Designing a minibinder against ribonuclease VapC

The target was ribonuclease VapC from Myxococcota.

Target sequence: MPRVVAYTPVAGGNTPGHRGGKALRLVVDTDVVAAALLGEDRRGREAERLLVGLAEALMPSHWKAEFANVVWKAARAGRLPIDCVEKIMTTASRLPVHSVAVDRLWKGAVARAIATDHPVYDTLFVELAVRQRLPLVSYDRALQKHFPEVVLRPSEIAPRGKQ

Starting binder sequence: MSEKLEKLIKKFEKMIKKLDKEKEVLDELIDSTSSKSGSSKLFLIRLNLLEASVHVNAMKNKLKEAKAAFEAMKEAEEEQ

Modelled complex:
Amino acid sequence: MPRVVAYTPVAGGNTPGHRGGKALRLVVDTDVVAAALLGEDRRGREAERLLVGLAEALMPSHWKAEFANVVWKAARAGRLPIDCVEKIMTTASRLPVHSVAVDRLWKGAVARAIATDHPVYDTLFVELAVRQRLPLVSYDRALQKHFPEVVLRPSEIAPRGKQ
Amino acid sequence: MSEKLEKLIKKFEKMIKKLDKEKEVLDELIDSTSSKSGSSKLFLIRLNLLEASVHVNAMKNKLKEAKAAFEAMKEAEEEQ
Repeated sequence: MPRVVAYTPVAGGNTPGHRGGKALRLVVDTDVVAAALLGEDRRGREAERLLVGLAEALMPSHWKAEFANVVWKAARAGRLPIDCVEKIMTTASRLPVHSVAVDRLWKGAVARAIATDHPVYDTLFVELAVRQRLPLVSYDRALQKHFPEVVLRPSEIAPRGKQ
Repeated sequence: MSEKLEKLIKKFEKMIKKLDKEKEVLDELIDSTSSKSGSSKLFLIRLNLLEASVHVNAMKNKLKEAKAAFEAMKEAEEEQ
């Protein structure tokens, strides 16, 4: 069986995602962007600090559709006033995210989904992270369980105090 | 050049910290505002500050990249 190359942090070296003056480059799950921009719980402030502190955020291009769906669900549920939707969508569109075309990722993502019985929409993020040799930051517990060498929780990265 | 880039980087770091404080002020105002219309307006103002924070940090990182590239070029010249 070919080994899936997972990100493994190396202390003091070329370890992305660690404090200590290194540039923080991450693949970012849609749920982290949503937590930051919709922002009404403790995850929101944590996600915001993470997003503000990144040197580079990479996401598969389908993230915009996922984000739009999260906004729609929040508005439907009454958690988000309708008149805030346009500004939230505009703000998301202006984030300095390096968007990677799904076409470059989808075959590897399908293989990972089959191997772990996990949805392709999520394994697109994992595929990007592995290709770039970067961590994927996500709040999704199932994703963390299936890909523990790739996926980090925001609390493992975001500083707890001021920088 | 390296000293000037470092001074600019520090100015951007201070700006991010000031934006953080203003967002904290807005969080307190949002929490103390009983009107949904007022709370929503404050939330939208806060989104502008969040967006500004992200972009100031991106500009800071570009300055760090420029400084690192300059320093690498100088080290390569000294080893030649």

All structures and binding outcomes here were computed, and none was checked by experiment.

The first design carried the edit F43Y in the binder's second helix, and computed binding stayed about level. F43 had packed against the target's I88. Tyrosine kept that contact, reached the target's C84 and hydrogen-bonded to the backbone of its L37. The site seemed to accept either aromatic ring, with no clear benefit from the hydroxyl, and the starting binder remained the current lead.

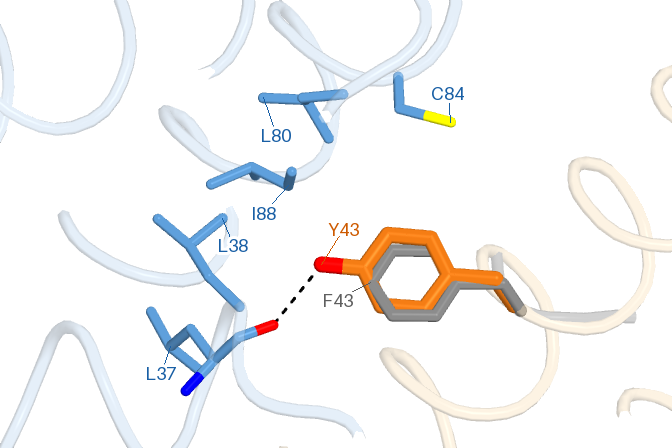
F43Y, with the old side chain in gray, the new one in orange and target residues, including L37, C84 and I88, in blue. Throughout, dashed lines are the polar contacts of just the one model drawn; only those that persist from model to model count as bonds in the text.

F43L, at the same position, was predicted to destabilize the complex. Leucine lost the target's I88 and only grazed its C84. Since tyrosine had been tolerated, this patch probably needed the reach of an aromatic ring as well as a hydrophobic side chain. F43 was kept.

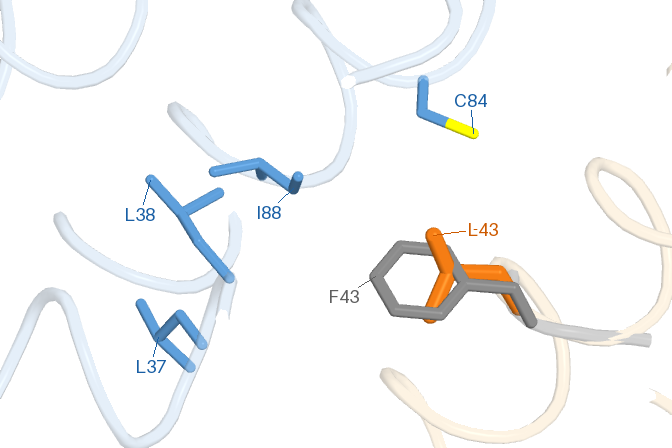
F43L beside the target's L37, L38, C84 and I88.

With D27S, L44F and R46E together, computed binding went down. Serine gave up the salt bridge from binder D27 to the target's R45, although binder E24 formed one instead. The charge reversal at 46 replaced a salt bridge to the target's E48 with likely repulsion. Binder F44 touched the target's C84 and K87 just as leucine had, so the charge changes were the more plausible cause.

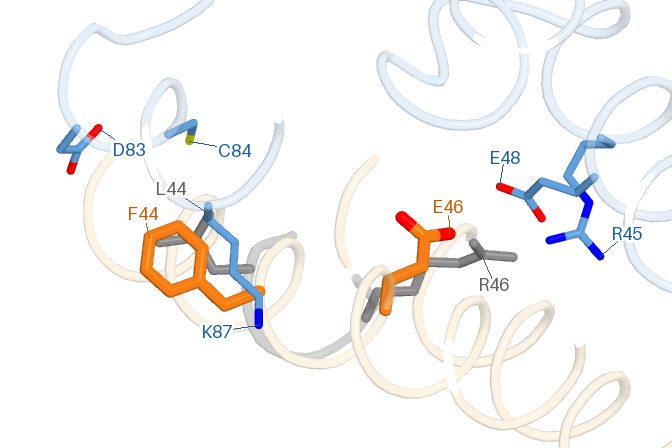
L44F and R46E near the target's R45, E48, C84 and K87.

Combining A52E, V54L and K74L sent computed binding sharply down. Binder positions 52 and 74 had no lasting target contact before or after. Leucine at 54 kept the target's V52 and P96 and exchanged its L95 for L51. Elsewhere, binder K23 and D27 lost their salt bridges to the target's E48 and R45. The contacts did not reveal which edit was responsible.

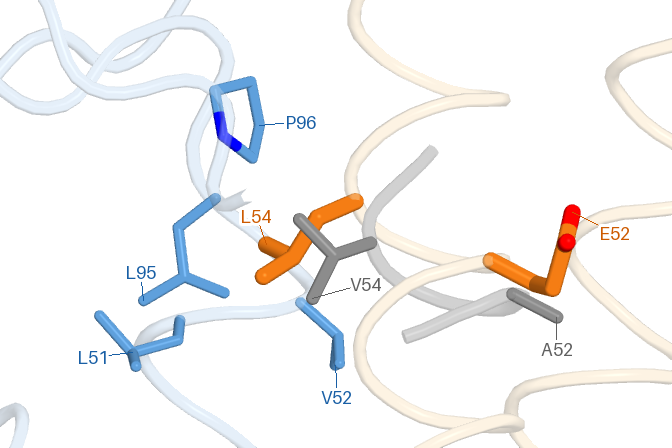
V54L and A52E with the target's L51, V52, L95 and P96.

A design bearing L47R, L50M and E51A was predicted to destabilize the complex. Binder L47 had rested on the target's K87 and I88. Arginine kept I88 and hydrogen-bonded to the target backbone at L37 and G39, but brought a charge into largely nonpolar surroundings. Methionine at 50 added the target's A36, while alanine at 51 lost its R94. Either the new charge or the lost packing could have been costly.

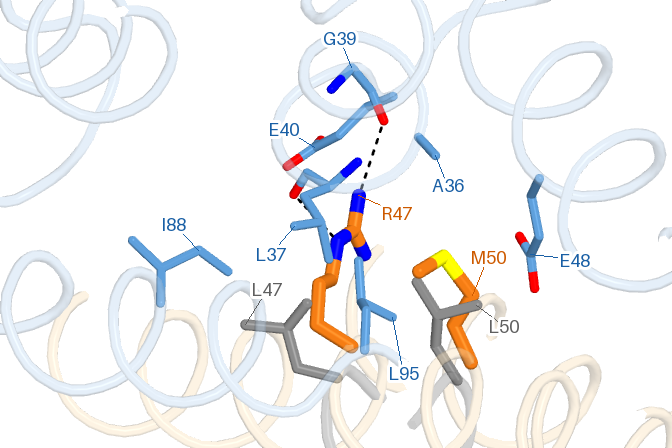
L47R and L50M among the target's A36, L37, G39, E48 and I88.

Computed binding fell steeply with K17T, K23Q and N57W. Binder position 17 stayed off the interface, and glutamine at 23 replaced the salt bridge to the target's E48 with hydrogen bonds to E48 and R45. Binder N57 had hydrogen-bonded to the target backbone at V52 and L54; tryptophan bonded at L51 and L54 and spread onto L95 and P96. The binder shifted, and its F43 left the target's I88, suggesting that the bulky ring fitted at the expense of distant contacts.

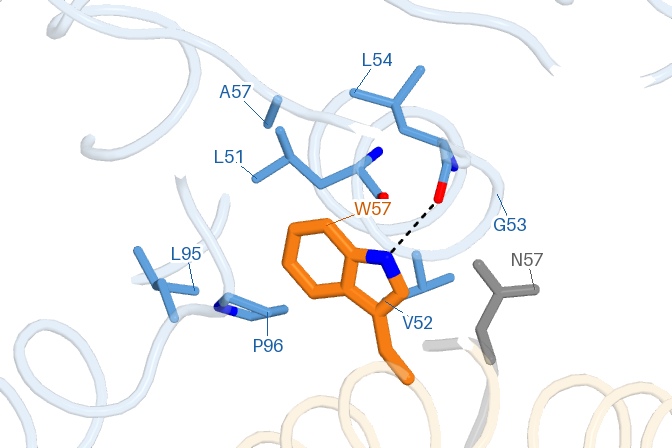
N57W against the target's L51, V52, L54, L95 and P96.

K4M, N48S and V54L together were predicted to stabilize the complex. Binder position 4 made no steady target contact, and serine at 48 preserved asparagine's hydrogen bond to the target's K87. Leucine at 54 again traded the target's L95 for L51, its greater length perhaps suiting that hydrophobic patch. V54L had also appeared in a much poorer design, however, and no edit could be credited alone. All three were carried forward in what became the current lead.

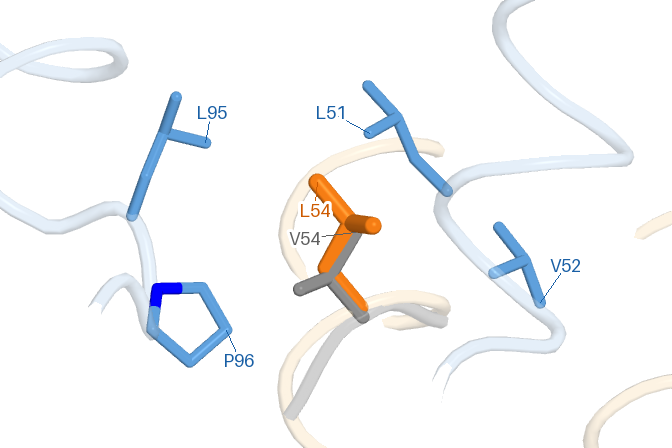
V54L beside the target's L51, V52, L95 and P96.

The single edit N61F raised computed binding further. Asparagine, farther along the second helix, had hydrogen-bonded to the target backbone at L54 and A55. Phenylalanine gave up those bonds and lay across the target's A23, L54 and A55. Covering these nonpolar loop residues was probably worth more than hydrogen bonds that water could also supply. This design became the current lead.

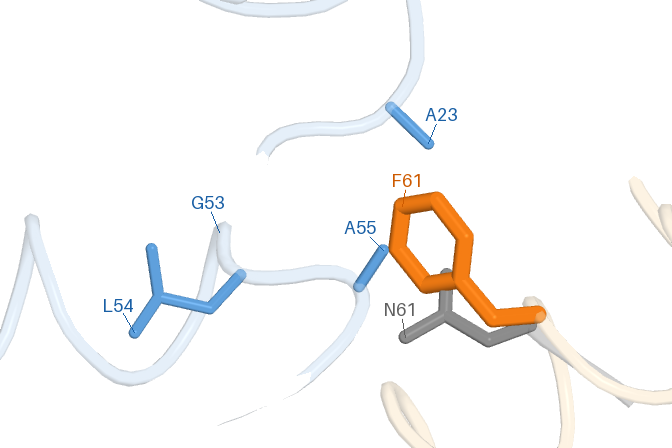
N61F next to the target's A23, G53, L54 and A55.

Adding S34W, L50M and K64Q was predicted to destabilize the complex severely. S34, in the loop between the binder's helices, had made no steady target contact, whereas tryptophan pressed on the target's E40 and R45. Methionine at 50 reached the target's A36, and position 64 stayed clear. The binder moved, and its K23 and D27 lost their salt bridges. A replacement between binder D31 and the target's R45 apparently did not compensate.

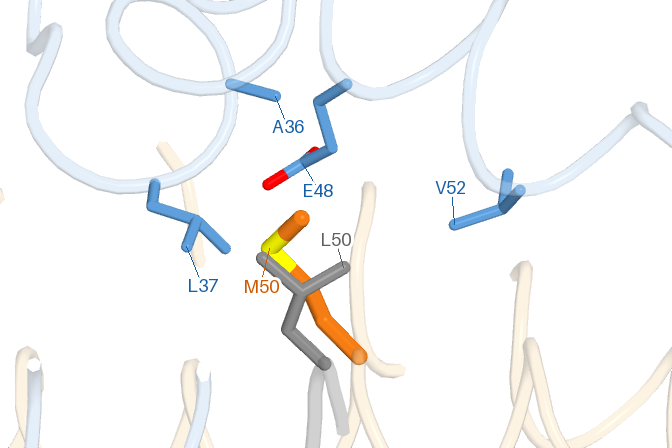
L50M near the target's A36, L37, E48 and V52.

When I30L accompanied S34W and K64Q, computed binding again dropped heavily. Leucine at 30, in the first helix, made a new contact with the target's E48, tryptophan leaned on its R45, and position 64 remained uninvolved. The binder shifted and lost the same salt bridges, which cast suspicion on the shared edits.

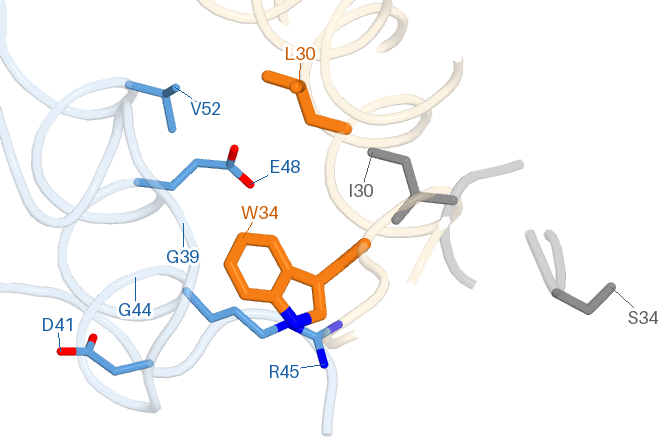
S34W and I30L near the target's R45 and E48, with the old binder laid onto the new pose.

S34W alone brought computed binding down, though less steeply. Tryptophan packed against the target's G39, G44, R45 and E48, and the salt bridges from binder K23 and D27 disappeared once more. This edit was thus sufficient to disrupt them, probably by crowding their charged partners. The current lead kept S34.

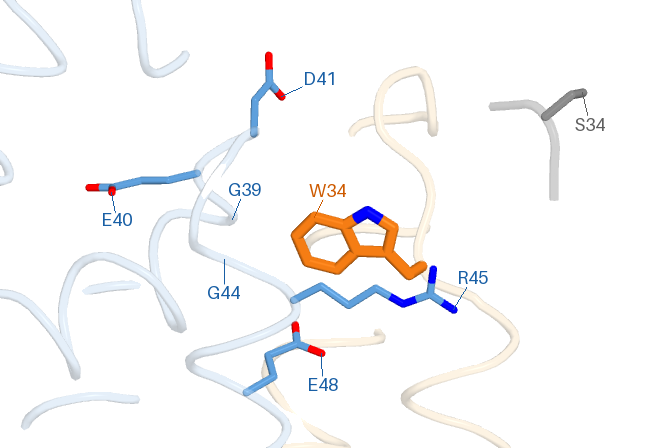
S34W by the target's G39, G44, R45 and E48, with the old binder laid onto the new pose.

The edits I30L, S53A and F61V were predicted to destabilize the complex. Leucine at 30 met the target's R45, and binder K23 lost its bridge to the target's E48. Alanine at 53 touched the target's V52 as serine had. Valine at 61 kept the target's A55 but not its A23 or L54, plausibly undoing the benefit of the ring.

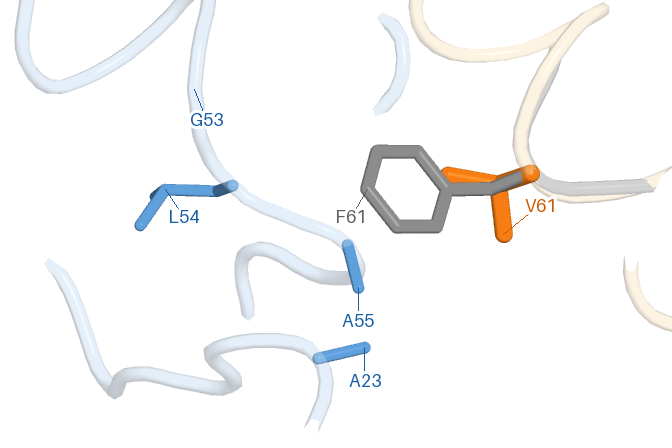
F61V with the target's A23, L54 and A55.

Computed binding also declined with L44Q, L50I and F61H. Glutamine at 44 retained the target's C84 and K87 and added a hydrogen bond to its D83 backbone, while isoleucine at 50 stayed on the target's E48. Histidine at 61, smaller and more polar than phenylalanine, touched only the target's A55. Binder F43 also lost the target's I88, so thinner packing at both ends of the interface may have contributed.

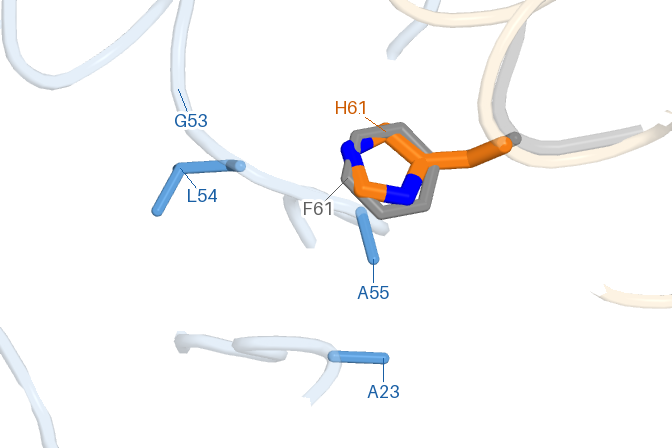
F61H alongside the target's A23, L54 and A55.

For D27E, L44F and E51L, the prediction was a less stable complex. Glutamate at 27 preserved the salt bridge to the target's R45, and phenylalanine at 44 found no new partners. Leucine at 51 kept the target's T91 and R94 and added its L95, but could not form the salt bridge that E51 made with R94 in the current lead. That lost pairing was a plausible cause, though it was not isolated.

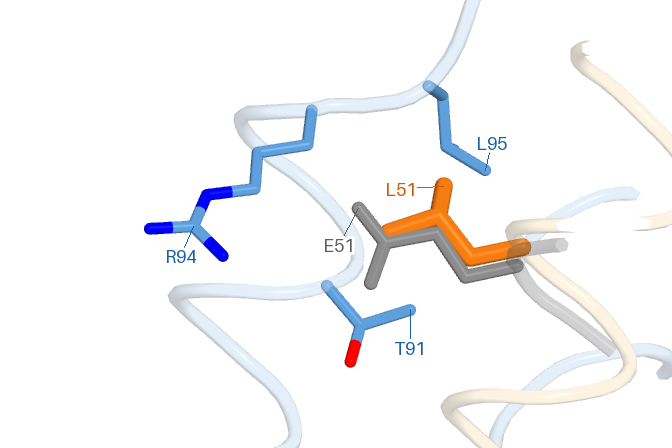
E51L against the target's T91, R94 and L95.

A design with F43L, L47I and F61W lowered computed binding. Leucine at 43 lost the target's L38 and I88, and isoleucine at 47 lost its L37. Tryptophan at 61 covered the target's A23, L54 and A55 as phenylalanine had. Because F43L had already been unfavorable alone, this result said little against tryptophan.

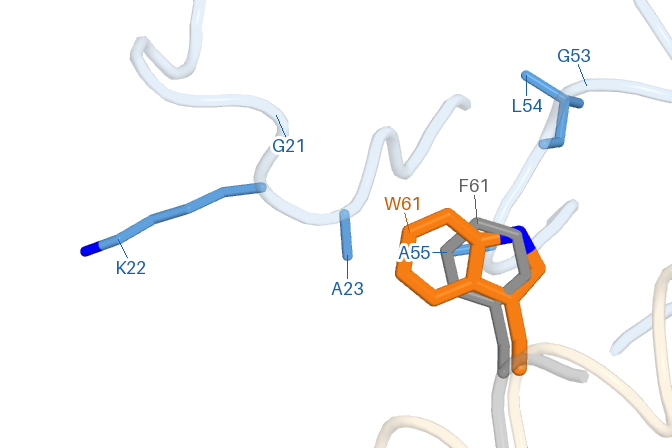
F61W near the target's A23, L54 and A55.

E24A, L54R and H55E together were predicted to destabilize the complex greatly. Alanine at 24 merely brushed the target's R45. Arginine at 54 hydrogen-bonded to the target backbone at L51 and L54, but placed a charge beside the target's nonpolar V52 and P96. Binder H55 had bonded to the target's R94 backbone and packed on its P96, and glutamate did neither. Both edits around P96 probably contributed.

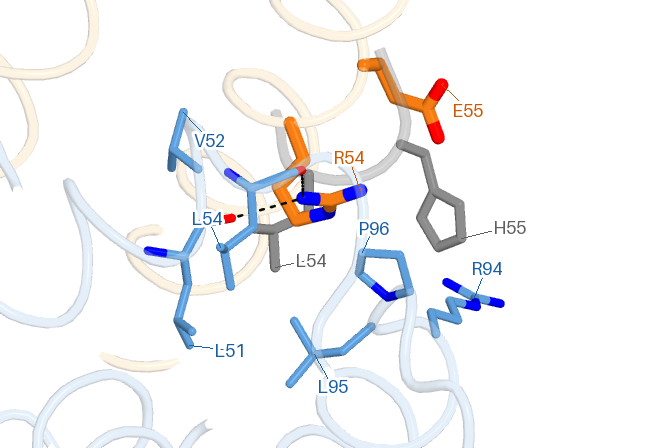
L54R and H55E by the target's L51, V52, R94 and P96.

With E13I, N57H and F61I, computed binding went far down. Binder position 13 remained away from the target, and histidine at 57 kept the hydrogen bonds to the target backbone at V52 and L54. Isoleucine at 61, like valine and histidine before it, held only the target's A55. That loss fitted a decline but did not readily explain its size.

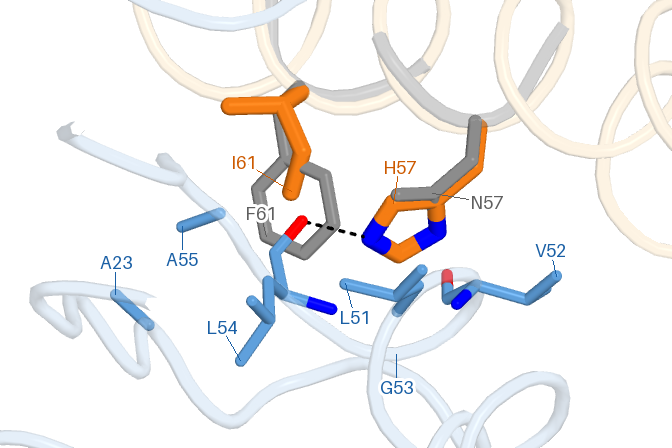
N57H and F61I with the target's A23, V52, L54 and A55.

The combination of E13Q, K36Y and L50F took computed binding down. Binder position 13 again made no steady contact, and tyrosine at 36 packed on the target's P81, which lysine had only skimmed. Phenylalanine at 50 extended from the target's E48 to its A36, L37 and V52, while binder R46 stopped packing on the target's R45. The mostly broader contacts left the decline unexplained.

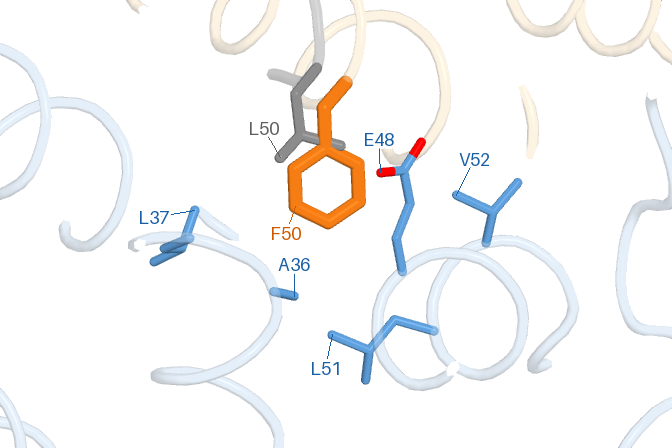
L50F among the target's A36, L37, E48 and V52.

The best design overall therefore carried K4M, N48S, V54L and N61F. Its interface was confidently modelled, and its computed binding was far above that of the starting binder.

Final binder sequence: MSEMLEKLIKKFEKMIKKLDKEKEVLDELIDSTSSKSGSSKLFLIRLSLLEASLHVNAMKFKLKEAKAAFEAMKEAEEEQ

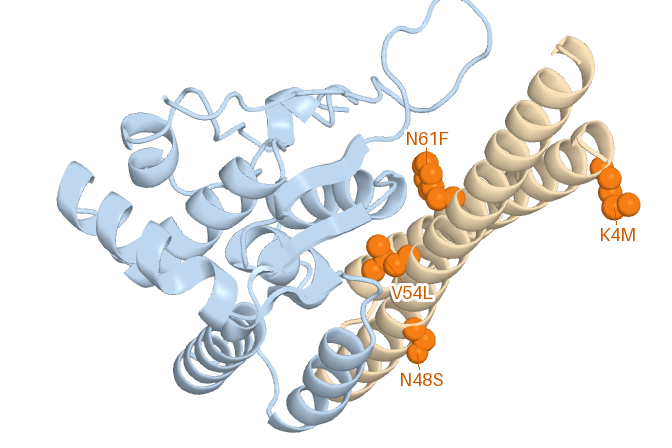
The final complex, with the target in pale blue, the binder in pale orange and side chains that differ from the start as orange spheres.

Against this target, the predictions favored an aromatic ring at each end of the binding surface of the second helix: phenylalanine or tyrosine at binder position 43, against the target's I88, and phenylalanine at 61, across its A23, L54 and A55. Single edits supported both preferences. Between them, on less direct evidence, the favored binder placed leucine at 47 against the target's L37 and I88, and leucine at 54 against its L51, V52 and P96. Binder S48 hydrogen-bonded to the target's K87, while H55 and N57 engaged the target backbone.

The predictions also favored complementary charges, with binder K23 and R46 facing the target's E48, binder D27 facing its R45, and binder E51 facing its R94. They disfavored tryptophan at binder position 34 and leucine at 43. In combined edits, they also went against smaller side chains at 61, arginine at 47 or 54, and bulk at 57. Added contacts were a poor guide to computed binding, especially when they displaced existing salt bridges or hydrophobic packing.